Biochemist: The target is a GST N-terminal domain-containing protein from Gammaproteobacteria, with this sequence: MKYTLYHMGHCPYCKKVIKHINKLQLDVSYKDLDIHEKLRTELKNGGGKVQVPCLLIEKKGQSAIWMYESQEIINYLS

The starting binder is a nanobody of 121 residues: QVQLQESGGGLVQPGGSLRLSCAASGFTIGSAIMSWVRQAPGKGLEVVSDIFDEDDITYYADSVRGRFTISRDNAKNTLYLQMNSLKPEDTAVYYCAKLEWEGASGTIEYRGPGTQVTVSS

Predicted complex (target, then binder):
């Protein structure tokens, strides 16, 4: 199971998700949309919209899941 | 009606301190994304700091991190900005703002008339 969080540095909802991830000490990779414009295209192509936060969930042999909405992400990672 | 009124600005020497206050009415600041934004002469708006959620999730611009502290008193419905170690480049009109975040961007929903901070020898 691999987790990647698409986020922006000053996004309040992103900070709430990141705080939750850190509290649980989860292994999550971060992709900051403020750093590379290509990540906006990557997020749109993969998840369908340029919206943060978005959690990409990858498991061998399964289609990737692109989960939007900070509260849903927090509930999933609880 | 939503109203935001800033106070506490003024003229201060480099290295000095100021505390800005923002009295809010028409909504509860504890349930909002509250922000201090500033506009230096001839420049656009810069988000200085945000505070959000019951857990006081905060943001600080790199230019002010470690020098400025955002806080609020929910009982008084008042937002604060403690500004320490002030520099001439902090000279600006400081606005208290209620932000809205949608998708991948934040926008100012409401703001006050602002308070002038001038840092000069």

Where do they meet?

Structural biologist: The site combines the target's helical residues Pro12, Tyr13, Lys15, Lys16, Lys19 and Arg40 with its loop residues Met8, His10, Cys11, Val50, Gln51 and Val52. All three binding loops of the nanobody, CDR1 to CDR3, take part. Numbering is sequential along each chain and follows no antibody scheme.

The structures, and every verdict on binding, are computed rather than measured. Each design is made from and compared with the template, meaning the best binder so far.

Biochemist: In CDR2, Ile57 rests against the target's Lys15 and Lys16. What is the expected effect of Ile57Thr?

Structural biologist: It is expected to diminish binding. No reliable pose emerges, but the smaller, more polar threonine probably covers the lysines' hydrocarbon stems less well.

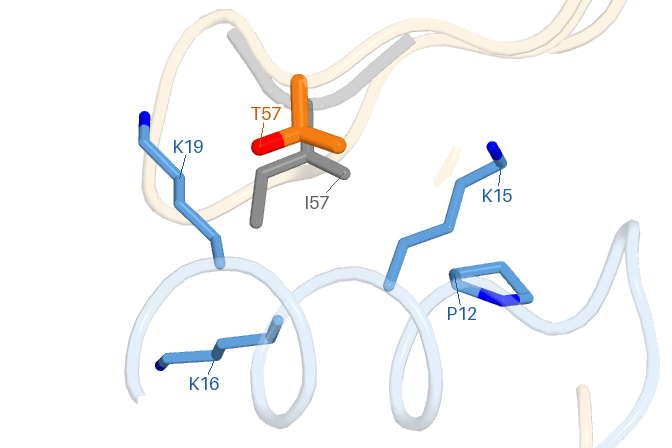
Ile57Thr overlaid on the template's pose, with the old side chain gray, the new one orange, and target residues Pro12, Lys15, Lys16 and Lys19 blue. Here and below, any dashes link polar atoms that lie close in one sampled model; a bond that most other predictions lack is treated as absent in the text.

Biochemist: Asp53, also in CDR2, forms a salt bridge with the target's Lys16. Does binding survive Asp53Glu intact?

Structural biologist: No, it is predicted to weaken, and the new contacts are uncertain. Glutamate keeps the charge, so its extra length is the likely problem.

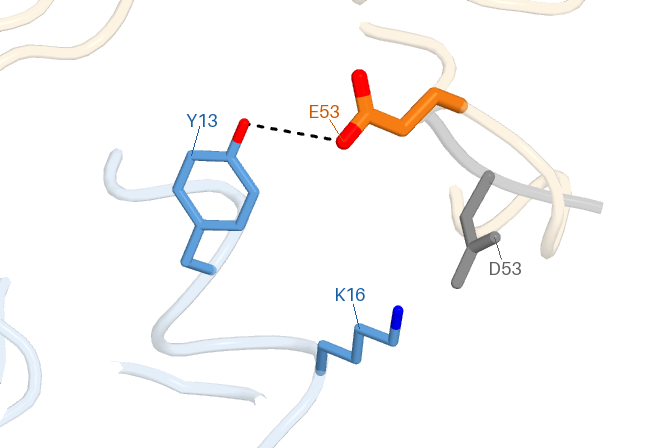
Asp53Glu with target residues Tyr13 and Lys16.

Biochemist: Ile33 in CDR1 lies against the target's Pro12 and Tyr13, while Gly103 in CDR3 makes a backbone-to-backbone hydrogen bond with the target's Val52. Does binding go down after Ile33Pro + Gly103Thr?

Structural biologist: Yes, predicted binding goes down, with no dependable pose. Proline could distort CDR1, or threonine could crowd the backbone pairing, but this design cannot separate the two.

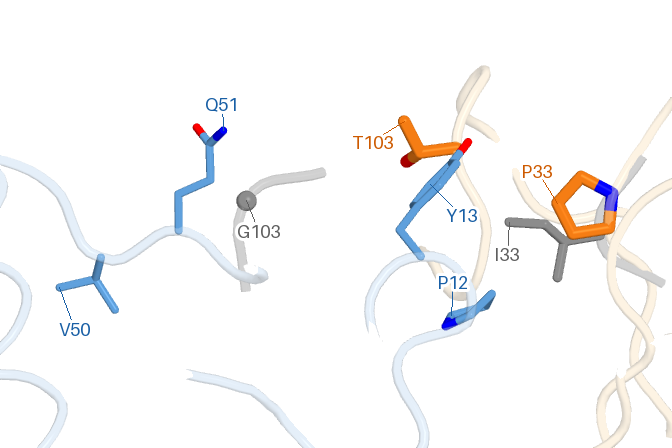
Ile33Pro + Gly103Thr overlaid on the template's pose, with target residues Pro12, Tyr13, Val50 and Gln51.

Biochemist: Back to Ile57, on the target's Lys15 and Lys16. How does Ile57Leu compare with the template?

Structural biologist: It falls short in predicted affinity, and its placement is unclear. Leucine is just as large and similarly hydrophobic, which suggests that isoleucine's particular shape matters.

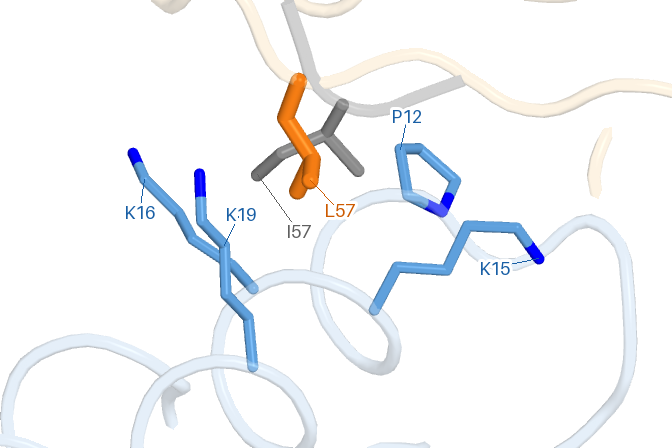
Ile57Leu with target residues Pro12, Lys15, Lys16 and Lys19.

Biochemist: Phe52 in CDR2 sits on the target's Pro12 and Tyr13, and its neighbour Asp53 pairs with the target's Lys16. What does Phe52Trp + Asp53Glu do?

Structural biologist: It weakens computed binding and leaves the pose unresolved. Asp53Glu is already unfavorable alone, so this says little about the tryptophan.

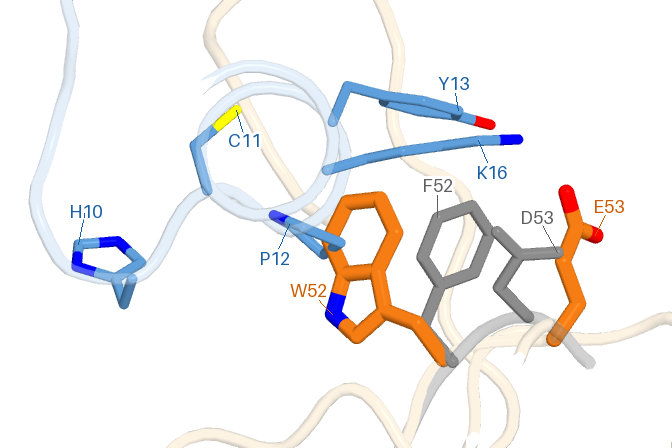
Phe52Trp + Asp53Glu overlaid on the template's pose, with target residues His10, Cys11, Pro12, Tyr13 and Lys16.

Biochemist: Could Phe52Trp alone, changing the ring on the target's Pro12 and Tyr13, cost the binder some grip?

Structural biologist: Yes, the modelled grip loosens. There is no trustworthy structure to inspect, but the larger indole may not fit where a phenyl ring does.

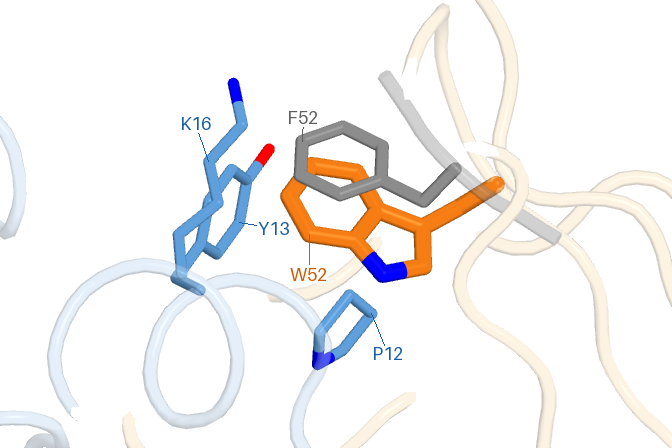
Phe52Trp with target residues Pro12, Tyr13 and Lys16.

Biochemist: Asp50 in CDR2 only grazes the target's His10. What should we expect from Asp50His?

Structural biologist: Essentially no effect on binding is expected. Histidine brushes the target's His10 and Pro12, and the binder's Tyr59 gains contact with the target's Gly9. These additions apparently count for little, and the starting binder remains the template.

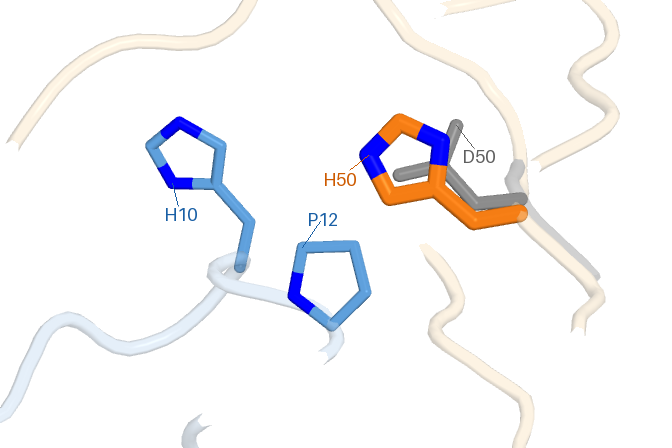
Asp50His with target residues His10 and Pro12.

Biochemist: Ile33 contacts the target's Pro12 and Tyr13, whereas Glu100 in CDR3 has no consistent partner. Does binding hold up under Ile33Trp + Glu100Ile?

Structural biologist: Yes, and it is predicted to improve, so this becomes the template. Trp33 rests on the target's Pro12, and Ile100 makes no lasting contact. Elsewhere, the binder's Trp101 gains a hydrogen bond to the backbone of target Val52, while its Tyr59 loses packing against target Lys15.

A broad aromatic face suits a proline ring, and Ile100 might help settle CDR3, but neither mutation can take the credit alone.

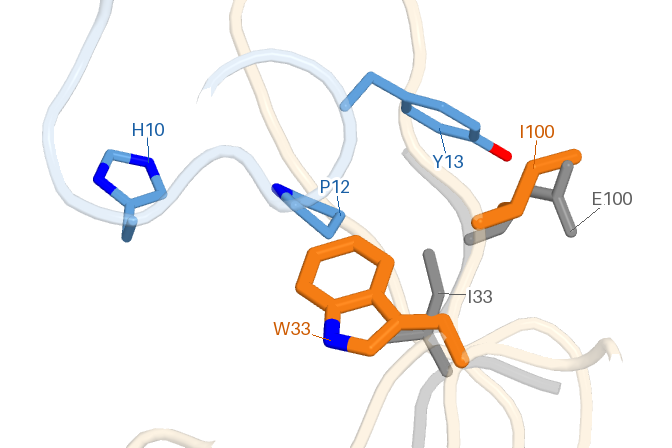
Ile33Trp + Glu100Ile with target residues His10, Pro12 and Tyr13.

Biochemist: Asp55 in CDR2 just reaches the target's Lys19, and Gly103 bonds to the target's Val52 backbone. Does binding drop with Asp55Leu + Gly103Asp?

Structural biologist: Yes, it drops in the prediction, and no pose is convincing. Losing a negative charge near the lysines could contribute, as could adding a side chain where the backbones meet.

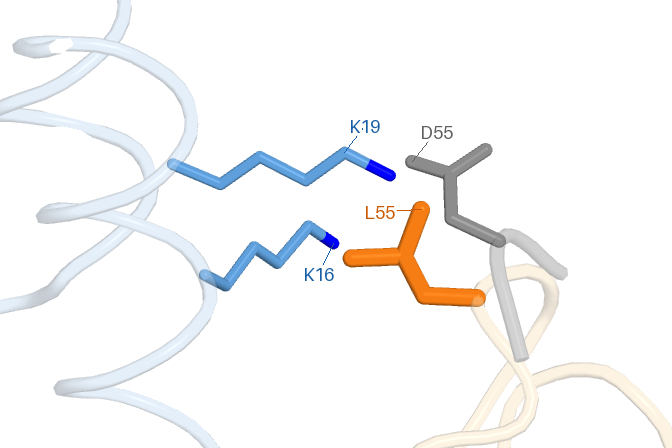
Asp55Leu with target residues Lys16 and Lys19.

Biochemist: Phe52 now contacts the target's Pro12, Tyr13 and Lys16, and Gly103 still pairs with target Val52. How does Phe52Ile + Gly103Val measure up to the template?

Structural biologist: It falls far short in predicted affinity, without a settled pose. One mutation removes a flat ring and the other puts a branched side chain at a close backbone contact. Either or both could be responsible.

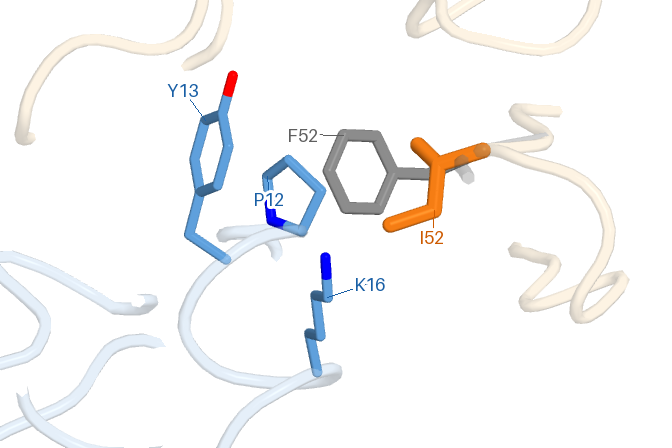
Phe52Ile overlaid on the template's pose, with target residues Pro12, Tyr13 and Lys16.

Biochemist: Tyr59 in CDR2 now only skims the target's Lys15. What does Tyr59Asp do to binding?

Structural biologist: It strengthens predicted binding and is carried into the template. Asp59 forms a salt bridge with that lysine, so the gain plausibly comes from trading an underused ring for a complementary charge.

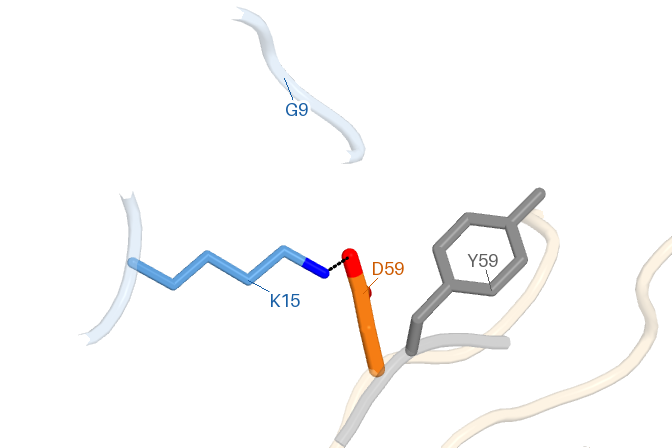
Tyr59Asp with target residues Gly9 and Lys15.

Biochemist: Gly106 in CDR3 has no stable contact with the target. Could Gly106Thr loosen the grip?

Structural biologist: No, the computed grip tightens, and the template takes this mutation too. Thr106 has no stable contact either, so the contacts do not explain the gain. Threonine might make the loop less flexible, but that is conjecture.

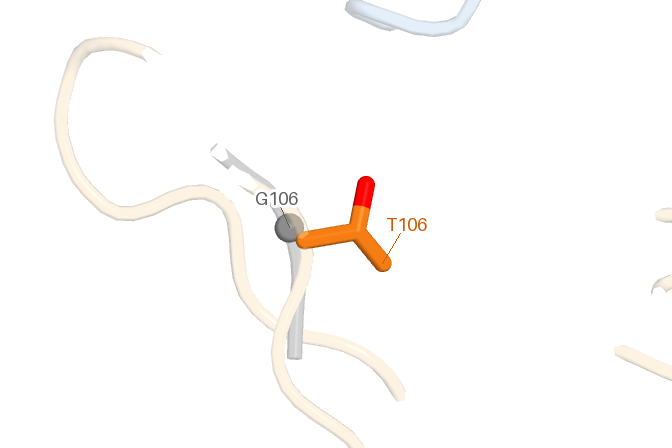
Gly106Thr, with no target residue close enough to be drawn.

Biochemist: Asp53 still has its salt bridge to the target's Lys16. What is the expected effect of Asp53Ser?

Structural biologist: Binding is expected to stay about the same, and the template keeps aspartate. Serine hardly reaches the lysine, so the bridge seems dispensable here. Given glutamate's result in the earlier template, a short side chain may matter more than a charge.

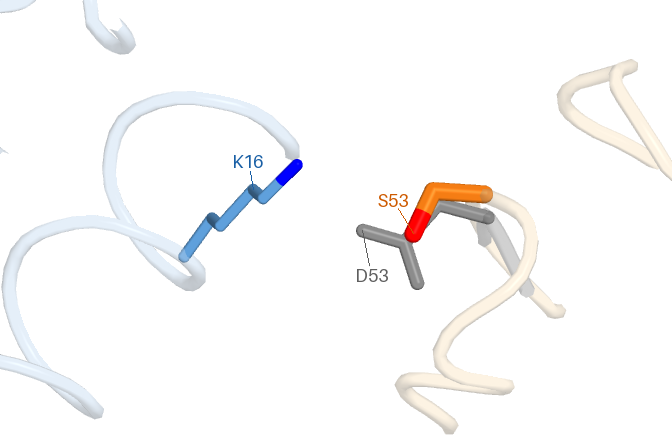
Asp53Ser with target residue Lys16.

Biochemist: Trp33 lies on the target's Pro12. Does binding come through Trp33Tyr intact?

Structural biologist: No, it is predicted to weaken. Tyrosine keeps the proline contact and even adds a hydrogen bond to the backbone of the target's His10. That bond apparently cannot make up for the smaller aromatic surface.

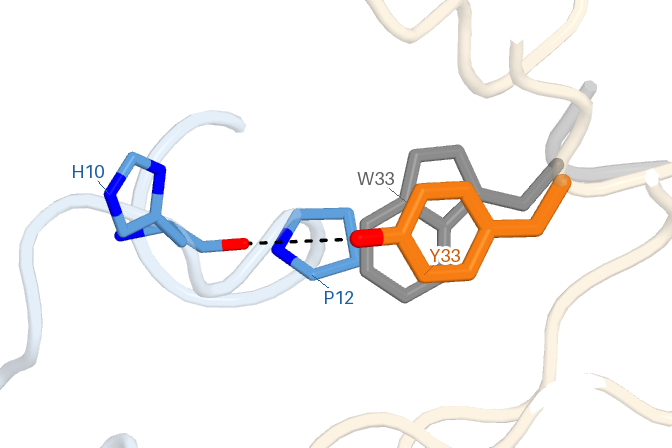
Trp33Tyr with target residues His10 and Pro12.

Biochemist: And with Trp33Met, at that same contact with target Pro12, does binding go down?

Structural biologist: Yes, predicted binding goes down sharply, although methionine still lies on the proline. The binder's Val47 gains contact with target His10 and its Glu54 forms a salt bridge with target Lys16, but its Phe52 loses packing on target Tyr13. A flexible chain probably supports this patch less well than a broad, rigid ring.

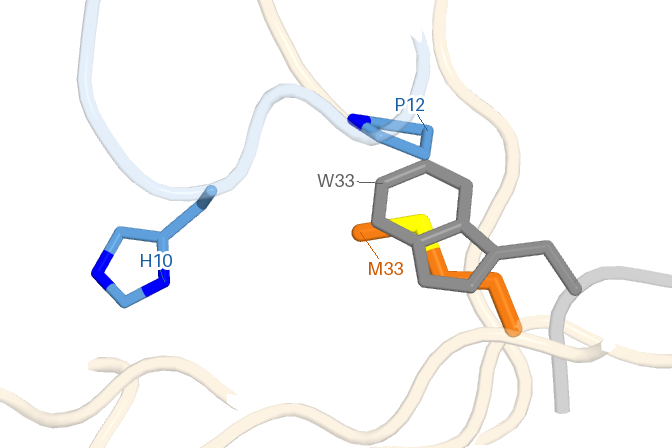
Trp33Met with target residues His10 and Pro12.

Biochemist: Gly103 pairs its backbone with that of the target's Val52. How does Gly103Ala compare with the template?

Structural biologist: It falls far below it in computed affinity. Ala103 has no lasting target contact, and the binder's Trp101 also loses its hydrogen bond to target Val52. A new salt bridge from binder Asp50 to target Lys15 does not compensate.

Even a methyl group seems too much, perhaps because space is tight or the loop needs backbone angles that favor glycine. That also fits the paired designs with threonine, aspartate or valine here.

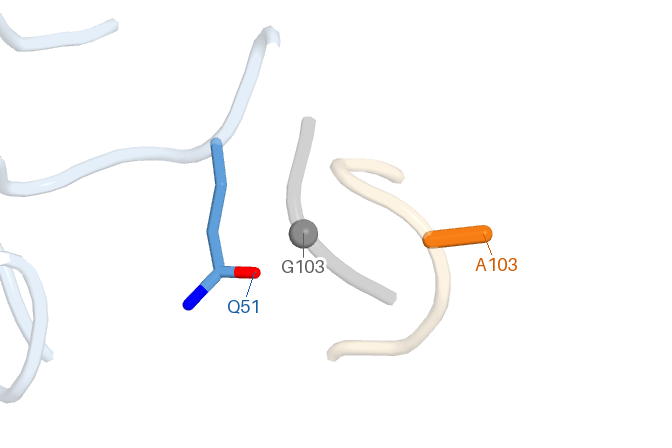
Gly103Ala with target residue Gln51.

Biochemist: Trp101 in CDR3 nestles among the target's Met8, His10, Cys11, Pro12, Tyr13 and Val52, and hydrogen-bonds to that valine's backbone. What does Trp101Leu do?

Structural biologist: It greatly weakens predicted binding. Leucine makes only glancing contact with the target's Met8, Cys11, Tyr13 and Val52. The binder's Trp33, Val47 and Asp50 pick up contacts with target His10, but these apparently cannot replace an indole that both fills the space and donates a hydrogen bond.

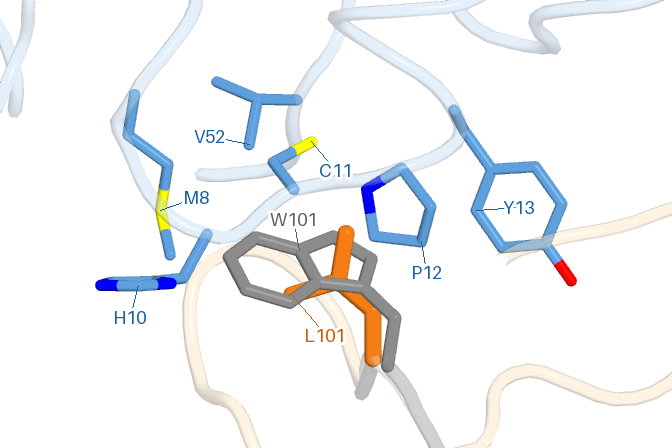
Trp101Leu with target residues Met8, His10, Cys11, Pro12, Tyr13 and Val52.

Biochemist: Ala104 in CDR3 leans on the target's Val50. Could Ala104Ser cost some grip?

Structural biologist: No, the modelled grip stays about as before, and the template is unchanged. Serine lightly touches the target's Met8, Arg40 and Val50, suggesting that either small residue is acceptable.

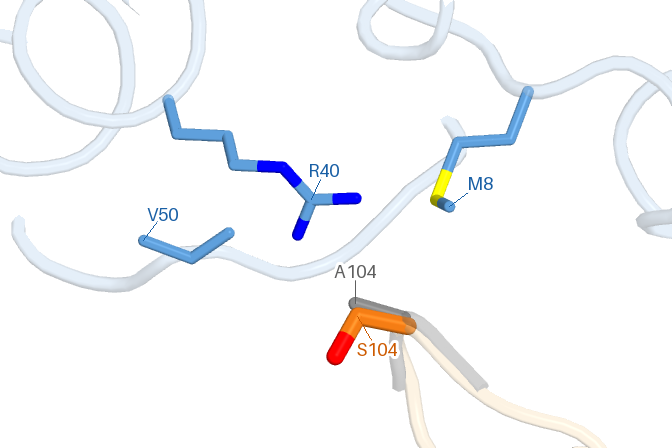
Ala104Ser with target residues Met8, Arg40 and Val50.

Biochemist: Which design is best overall?

Structural biologist: The one carrying Ile33Trp + Tyr59Asp + Glu100Ile + Gly106Thr: QVQLQESGGGLVQPGGSLRLSCAASGFTIGSAWMSWVRQAPGKGLEVVSDIFDEDDITDYADSVRGRFTISRDNAKNTLYLQMNSLKPEDTAVYYCAKLIWEGASTTIEYRGPGTQVTVSS

It is predicted to bind far better than the starting nanobody, though confidence in its modelled interface is only moderate.

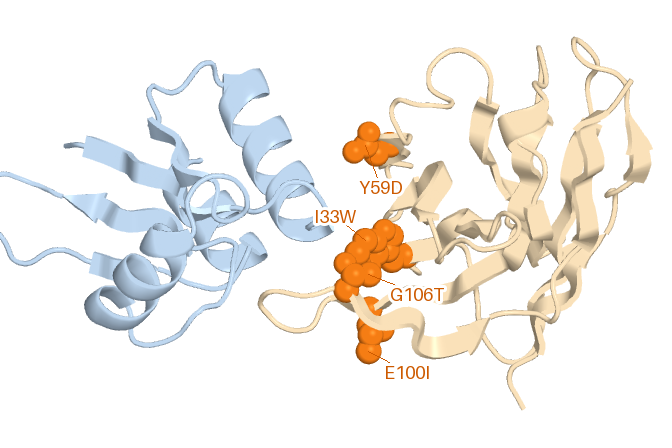
The whole final complex, with the target pale blue, the binder pale orange and the side chains that differ from the start as orange spheres.

Biochemist: So what does this target want from a binder?

Structural biologist: The predictions favor aromatic side chains around the target's Pro12, each of a particular size: tryptophan at binder positions 33 and 101, and phenylalanine at 52. They also favor glycine at 103, which joins Trp101 in hydrogen-bonding to the backbone of the target's Val52.

Along the target's lysines, they favor isoleucine at binder position 57 against the hydrocarbon stems and aspartate at 59 opposite Lys15. Short side chains suffice at 53 and 104. Threonine is preferred to glycine at 106 despite making no steady contact, while isoleucine at 100 is supported only in combination with Trp33.

They argue against adding a side chain at 103, shrinking either tryptophan, enlarging Phe52, lengthening Asp53, or replacing Ile57 with leucine or threonine. In these models, an extra hydrogen bond or salt bridge does not make up for disturbing the aromatic packing or the backbone pairing.